Biochemist: The target is O-acetylhomoserine sulfhydrylase from Paracoccaceae: MGGYSDEFLKKVLTDARVIAVVGVSPNPIRPSHYVARYLALRGKRVIPVNPGHAGQRLFGEEVYPDLAAIPSDVPVDMVDIFRRSDHVPPIVDDALAALPQLRTVWMQIGVRHAAAAERAEAAGVEVIQDRCPKIEYQRLFGELRMGGFATGIISSKL

The starting minibinder is: SVLEEYERKVKEGLREEPDVDKVLEKFHKLFKEEARRRFPGDPKKQNVLVQALLNITIMRVPPE

Folding the sequences together gives this model.
Amino acid sequence: MGGYSDEFLKKVLTDARVIAVVGVSPNPIRPSHYVARYLALRGKRVIPVNPGHAGQRLFGEEVYPDLAAIPSDVPVDMVDIFRRSDHVPPIVDDALAALPQLRTVWMQIGVRHAAAAERAEAAGVEVIQDRCPKIEYQRLFGELRMGGFATGIISSKL
Amino acid sequence: SVLEEYERKVKEGLREEPDVDKVLEKFHKLFKEEARRRFPGDPKKQNVLVQALLNITIMRVPPE
Repeated sequence: MGGYSDEFLKKVLTDARVIAVVGVSPNPIRPSHYVARYLALRGKRVIPVNPGHAGQRLFGEEVYPDLAAIPSDVPVDMVDIFRRSDHVPPIVDDALAALPQLRTVWMQIGVRHAAAAERAEAAGVEVIQDRCPKIEYQRLFGELRMGGFATGIISSKL
Repeated sequence: SVLEEYERKVKEGLREEPDVDKVLEKFHKLFKEEARRRFPGDPKKQNVLVQALLNITIMRVPPE
């Protein structure tokens, strides 16, 4: 299964500035929280989206109930999806309709939807599936090497 | 391997405990303990190992 080249992933992660995280949790132990926090720590503006937590505050931002509720002057260029695969199509439809600056749809580990990916790609939006932007950033920009590890994706020997 | 062993343990814990947050709290604690044991006095290496364990085990937990 062809993956994504390192060069492509580096460019996507470097160029992303404002990332809407769909399905974000306020519980810091959940991946949807600490991945979002990681992206914020790397200088990205993170817009949290979850109807169950709308009105709360995370990462210096209000949590919005959906992508359409994000103010139109917020230039979201990536959507990172922490939702089951069968919930992806309406999220992609909302993103394409509501986010004129959208460059990338990123589906988290375990999240894939070929038809939704094709729809986003037909609209000129890059799609990444079954990957984590935290893991790829850590791998590609050498952050896990600071401890003396070569950890491209974790070696089976670790 | 230790990575394969923790993958199995996390899956087992998720089957046995209906409260996902309790499973996640347990394994975050265990990962930190493993890291301290392997790299005593080295918080950077400890963090790298904890992040490695999270990346291959807990990242597969479904969102709320």

Structural biologist: Every structure and outcome here is a computed prediction, untested by experiment.

Biochemist: Should P63V go into affinity maturation?

Structural biologist: It's optional; predicted binding is about the same. In the binder's tail, Pro63 rests against the target's Phe82 and Arg83. Valine also reaches Arg84 and Val111, to no evident benefit, so the starting design remains the parent that edits are compared with.

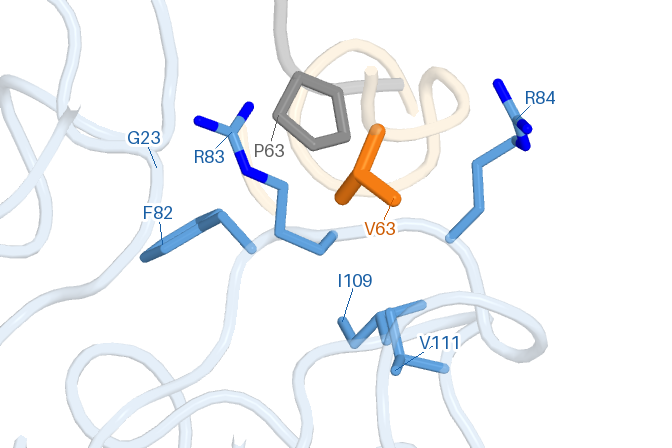
P63V near the target's Phe82, Arg83, Arg84 and Val111, with the old side chain gray, the new one orange and target residues blue. Only one of the repeated predictions is pictured each time, with dashes for its possible hydrogen bonds; a bond that most other predictions lack is treated as absent in the text.

Biochemist: What do you predict for target engagement with H28N?

Structural biologist: Probably no change, so the parent stays. His28, in the binder's second helix, leans on the target's Ile29. The smaller asparagine only grazes it, suggesting that close contact here isn't essential.

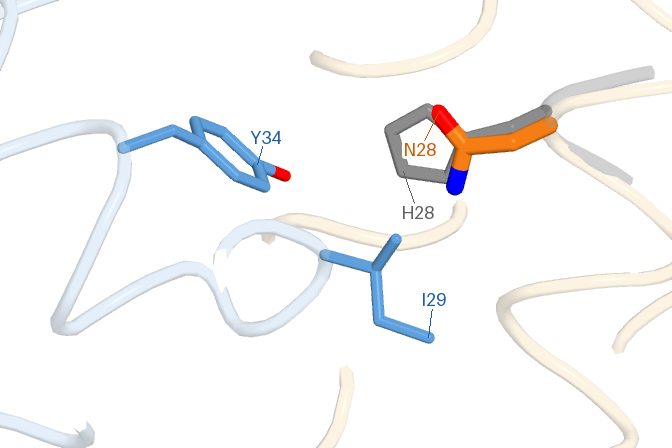
H28N beside the target's Ile29 and Tyr34.

Biochemist: Does L24V make a better binder?

Structural biologist: No, a worse one in the prediction, and it's dropped. Leu24, in the same helix, spans the target's loop residues Ile29 and Arg30. Valine keeps only Ile29, and the binder's Val20 also loses Arg30. Leucine's extra reach probably matters.

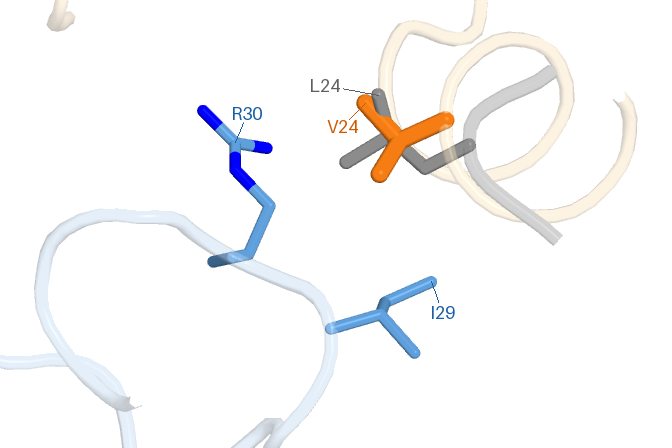
L24V with the target's Ile29 and Arg30.

Biochemist: Up, down or flat for N55Q?

Structural biologist: Predicted binding is down, so we keep the parent. Asn55, in the binder's third helix, hydrogen-bonds to the target's Lys134 and Gln138 and sits against Ile135. Glutamine retains only Ile135, and the binder's Leu3 and Gln51 lose hydrophobic contacts. An extra methylene may misplace the amide.

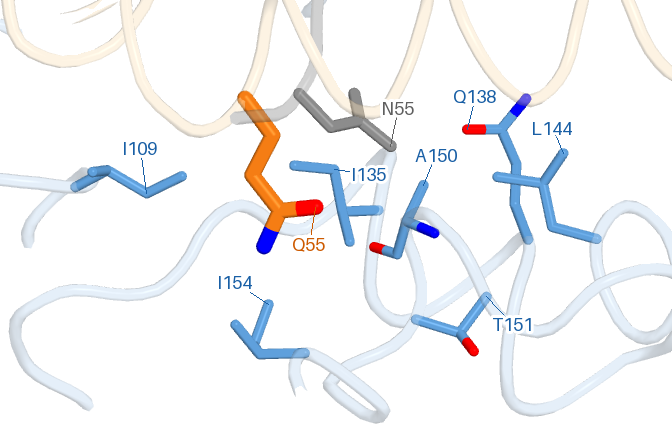
N55Q near the target's Ile135 and Gln138.

Biochemist: Is K45A/N55Q worth taking into maturation?

Structural biologist: Optional; modelled binding is about level, and the parent stands. In the third helix, alanine gives up Lys45's contact with the target's Phe149. The binder shifts, and Gln55 now hydrogen-bonds to the target's Gln138, though not Lys134. That repositioning may offset glutamine's cost.

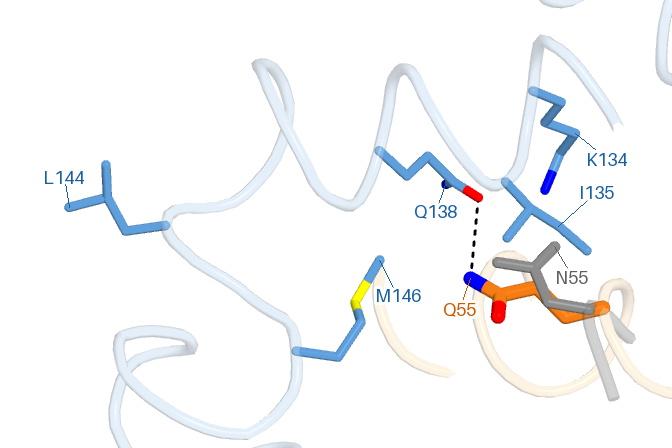
N55Q, from K45A/N55Q, near the target's Lys134, Ile135 and Gln138.

Biochemist: How would V48I affect engagement?

Structural biologist: Probably very little, and it isn't kept. From the third helix, Val48 meets the target's hydrophobic loop residues Leu144 and Phe149. Isoleucine holds only Leu144, so added bulk buys no added contact.

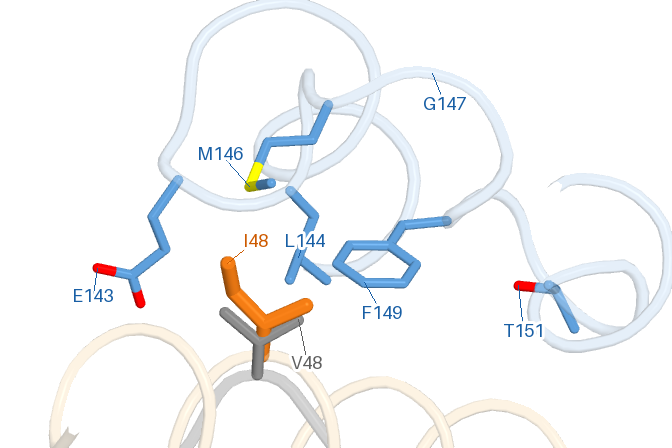
V48I beside the target's Leu144 and Phe149.

Biochemist: Is the V2W/H28M variant a better binder?

Structural biologist: No, it's predicted to be no different, so the parent remains. In the first helix, tryptophan trades Val2's contact with the target's Leu158 for Ile153, and the binder's Leu3 moves there too. Met28 meets the target's Ile29 as histidine does. It looks like an even exchange of hydrophobic contacts.

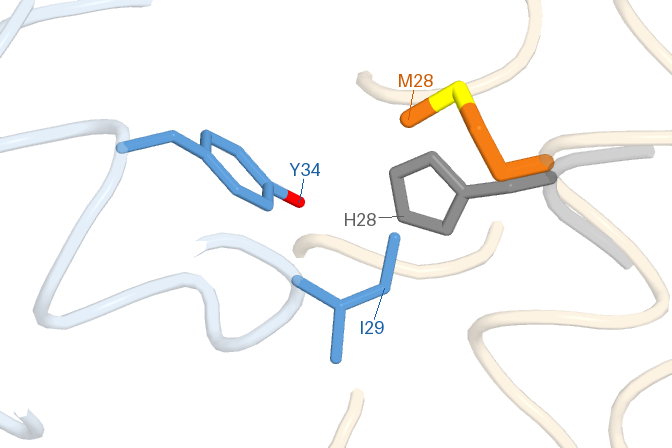
H28M, from V2W/H28M, with the target's Ile29 and Tyr34.

Biochemist: Which way does binding go with L24W/E64R?

Structural biologist: Far down in the prediction, and the pair is discarded. The binder's Leu24 and terminal Glu64 both touch the target's Arg30 in the parent, but the variant can't be placed reliably. Tryptophan might crowd that loop, or the new arginine might repel Arg30; this trial can't separate them.

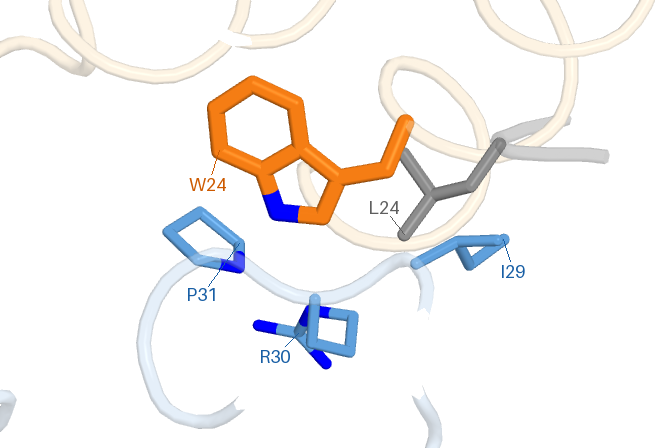
L24W, from L24W/E64R, near the target's Ile29, Arg30 and Pro31.

Biochemist: Would you include A52I in maturation?

Structural biologist: It's optional; computed binding seems unaffected, and we keep alanine. Ala52, in the third helix, touches the target's Ile154. Isoleucine merely brushes Leu144 instead, apparently finding no pocket to fill.

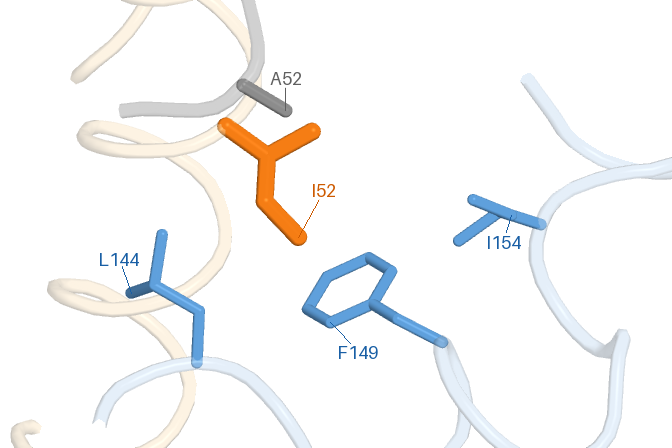
A52I near the target's Leu144, Phe149 and Ile154.

Biochemist: What's your forecast for engagement with V20T/T57L?

Structural biologist: Probably much stronger, and this becomes the parent. In the second helix, threonine loosens Val20's contact with the target's Arg30. In the third, Thr57 has no steady partner, while leucine skims the target's Pro31 and Tyr34.

Biochemist: Do such light contacts explain that?

Structural biologist: Hardly, but the whole binder shifts. Its His28 gains the target's Tyr34, its Leu49 gains Phe149, and its Gln51 gains a backbone hydrogen bond with Lys134, while its first helix leaves Leu158. Better seating is a plausible cause, though neither edit can be credited alone.

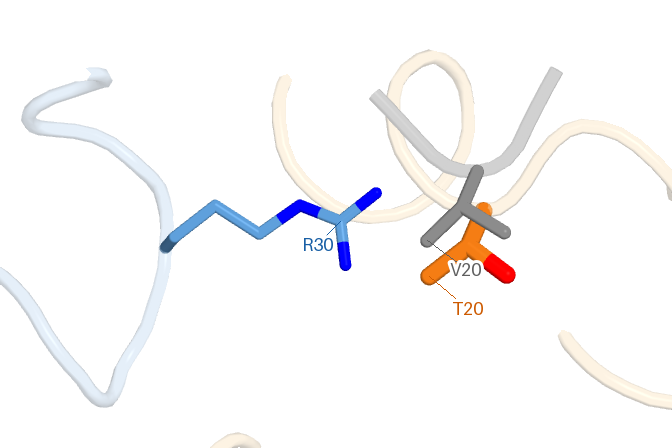
V20T, from V20T/T57L, beside the target's Arg30.

Biochemist: Does S1N/V48I improve this binder?

Structural biologist: No, the prediction is much the same, so neither edit carries forward. Binder residue 1 has no stable target contact either way. Val48 now touches the target's Leu144, Met146 and Phe149; isoleucine keeps Phe149 and swaps the others for Ile154. This patch seems to accept either branched side chain.

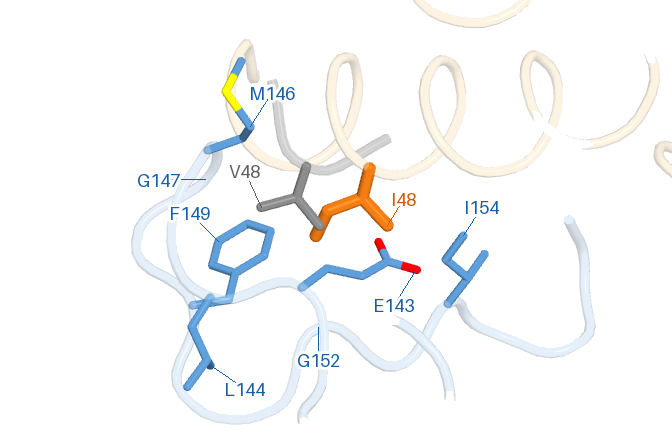
V48I, from S1N/V48I, among the target's Leu144, Met146, Phe149 and Ile154.

Biochemist: Up, down or flat with L3Q/E4K?

Structural biologist: Flat, as modelled, and the parent holds. Glutamine exchanges Leu3's contact with the target's Ile153 for Leu158, and binder residue 4 stays off the target with either charge. The start of the first helix looks permissive.

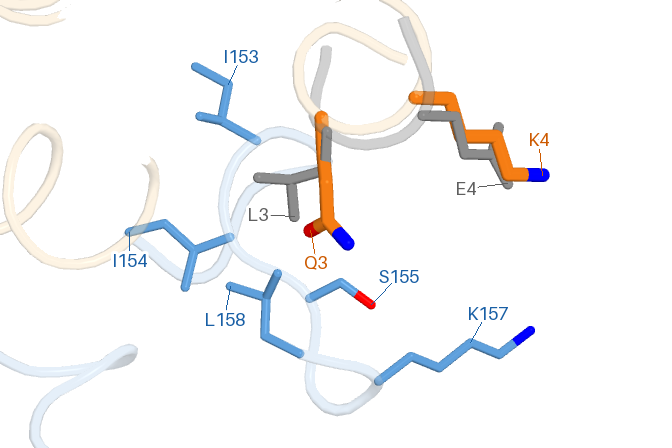
L3Q/E4K near the target's Ile153 and Leu158.

Biochemist: Does L54F belong in maturation?

Structural biologist: No; it's predicted to undermine binding. Leu54, in the third helix, lies against the target's Tyr34 and shares a backbone hydrogen bond with it. Phenylalanine preserves both, and the binder's Ile58 gains the target's Lys134, so the contacts don't explain the decline.

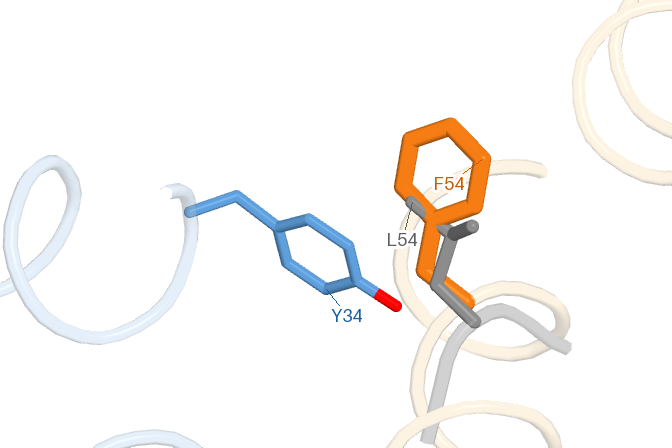
L54F beside the target's Tyr34.

Biochemist: What happens to engagement with N55L?

Structural biologist: It probably weakens, so asparagine stays. Leucine keeps the target's Ile135 and adds Leu144 and Ile154, but its side chain can't hydrogen-bond to Lys134 or Gln138. The binder's His28 also loses Tyr34, and its Gln51 loses the backbone bond with Lys134. Hydrophobic contact seems a poor substitute here.

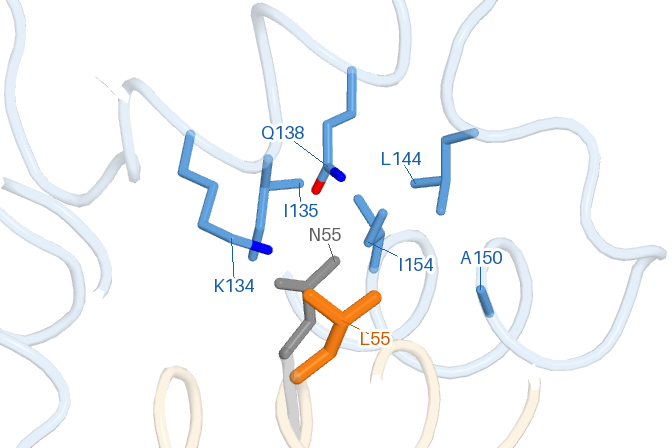
N55L among the target's Lys134, Ile135, Gln138, Leu144 and Ile154.

Biochemist: Does V61L give a better binder?

Structural biologist: No, it's expected to bind similarly, and isn't adopted. Val61, in the tail, only grazes the target's Pro31, and leucine makes no lasting contact. There is apparently little to lose.

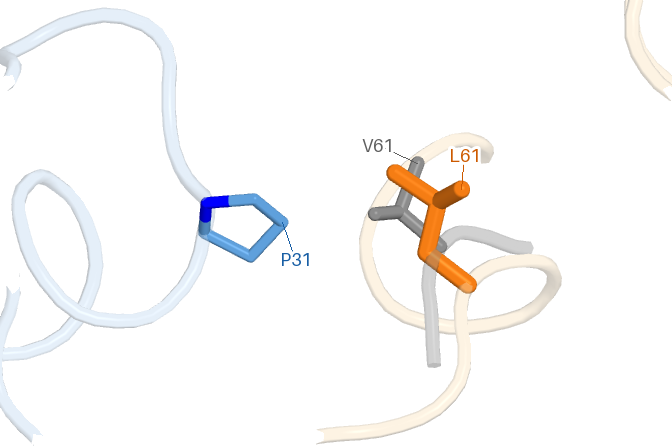
V61L near the target's Pro31.

Biochemist: And E64I: up, down or flat?

Structural biologist: Predicted flat, leaving the parent unchanged. The binder's Glu64 forms a salt bridge with the target's Arg30, whereas isoleucine lightly touches Arg83 and Arg84. A charge pair at a presumably mobile chain end may be worth little.

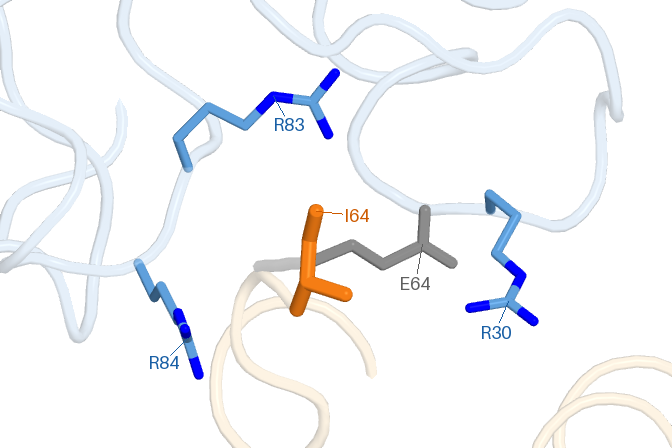
E64I with the target's Arg30, Arg83 and Arg84.

Biochemist: Should M59R join the maturation round?

Structural biologist: Yes; it's predicted to boost binding, and the variant becomes the parent. Met59, in the third helix, touches the target's Leu158 in the current pose. Arginine just brushes Ile109 and Ile135, and the binder's Val48 loses the target's Met146. With no new salt bridge, the contacts leave the gain unexplained.

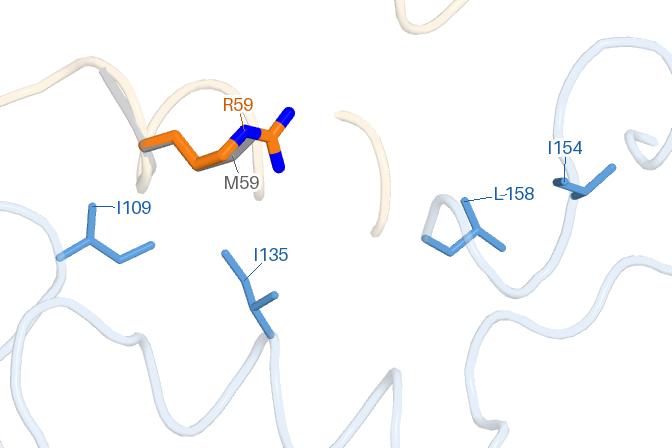
M59R near the target's Ile109, Ile135 and Leu158.

Biochemist: What would L49F/N55S do to engagement?

Structural biologist: Probably weaken it greatly, so both are left out. In the third helix, phenylalanine firms up Leu49's slight contact with the target's Phe149. Serine keeps Ile135 but loses Asn55's hydrogen bonds to the target's Lys134 and Gln138. Earlier trials make that loss a suspect, though neither edit is isolated.

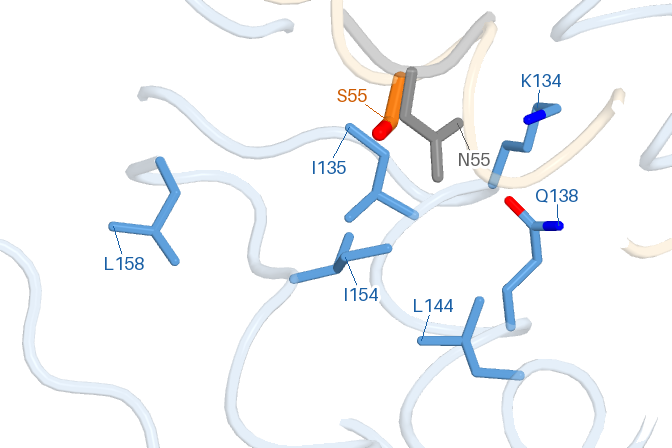
N55S, from L49F/N55S, near the target's Lys134, Ile135 and Gln138.

Biochemist: Does E25Y/I58Y make it a better binder?

Structural biologist: No, a far worse one by prediction, and the parent stays. In the second helix, Tyr25 keeps Glu25's contact with the target's Ile29 and adds a hydrogen bond to Asn27. Ile58 nestles among the target's Tyr34, Val35, Cys132 and Ile135; tyrosine retains only Cys132, reaching Pro31 and Ile109 and hydrogen-bonding to Gln108. The binder also loses Leu54's backbone bond with Tyr34 and Pro63's contacts with Phe82 and Arg83. Tyr58 may be too large, but the edits can't be judged separately.

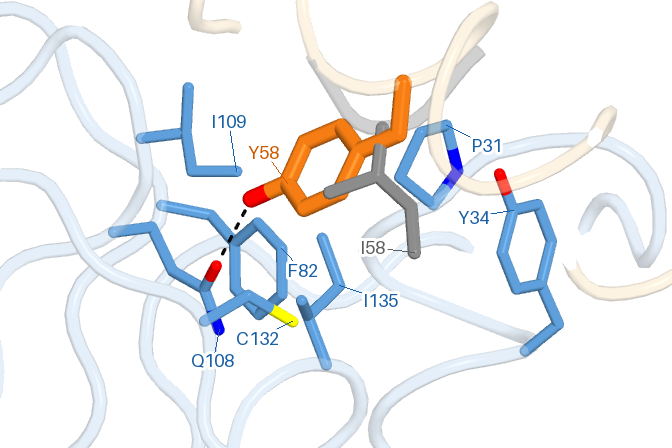
I58Y, from E25Y/I58Y, among the target's Pro31, Tyr34, Gln108, Ile109, Cys132 and Ile135.

Biochemist: Which design is best overall?

Structural biologist: The one carrying V20T/T57L/M59R, confidently modelled and predicted to bind far better than the start: SVLEEYERKVKEGLREEPDTDKVLEKFHKLFKEEARRRFPGDPKKQNVLVQALLNILIRRVPPE

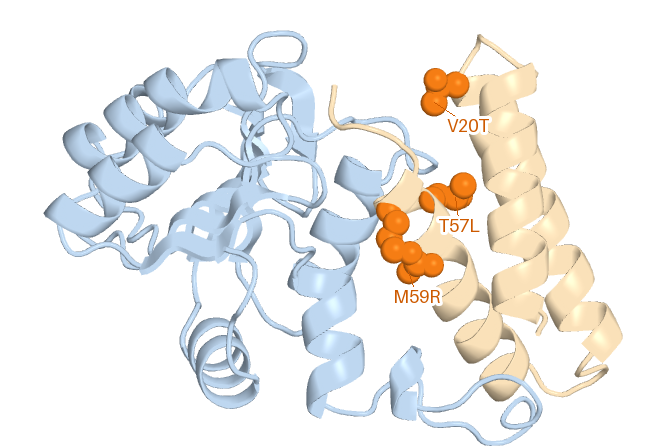
The final complex, with the target pale blue, the binder pale orange and side chains that differ from the start as orange spheres.

Biochemist: What does this target want from a binder?

Structural biologist: The predictions favor a third helix with Asn55 hydrogen-bonding to the target's Lys134 and Gln138, Leu54 against Tyr34, and compact, hydrophobic Ile58 beside Val35, Cys132 and Ile135. Valine or isoleucine at binder position 48 suits the patch around the target's Phe149. In the second helix, they favor Leu24 spanning the target's Ile29 and Arg30, with the binder's Asp21 pairing with that arginine. They also favor the binder's Thr20 and Leu57 together, plus Arg59, for less certain reasons, while both chain ends tolerate several changes.

They argue against shortening Leu24, putting phenylalanine at 54 or replacing Asn55, although glutamine is tolerated alongside K45A. Large aromatics at 24 and 58 are suspect, on evidence from paired edits only. Above all, they disfavor adding contacts at the expense of the hydrogen bonds and snug fit along the binder's third helix.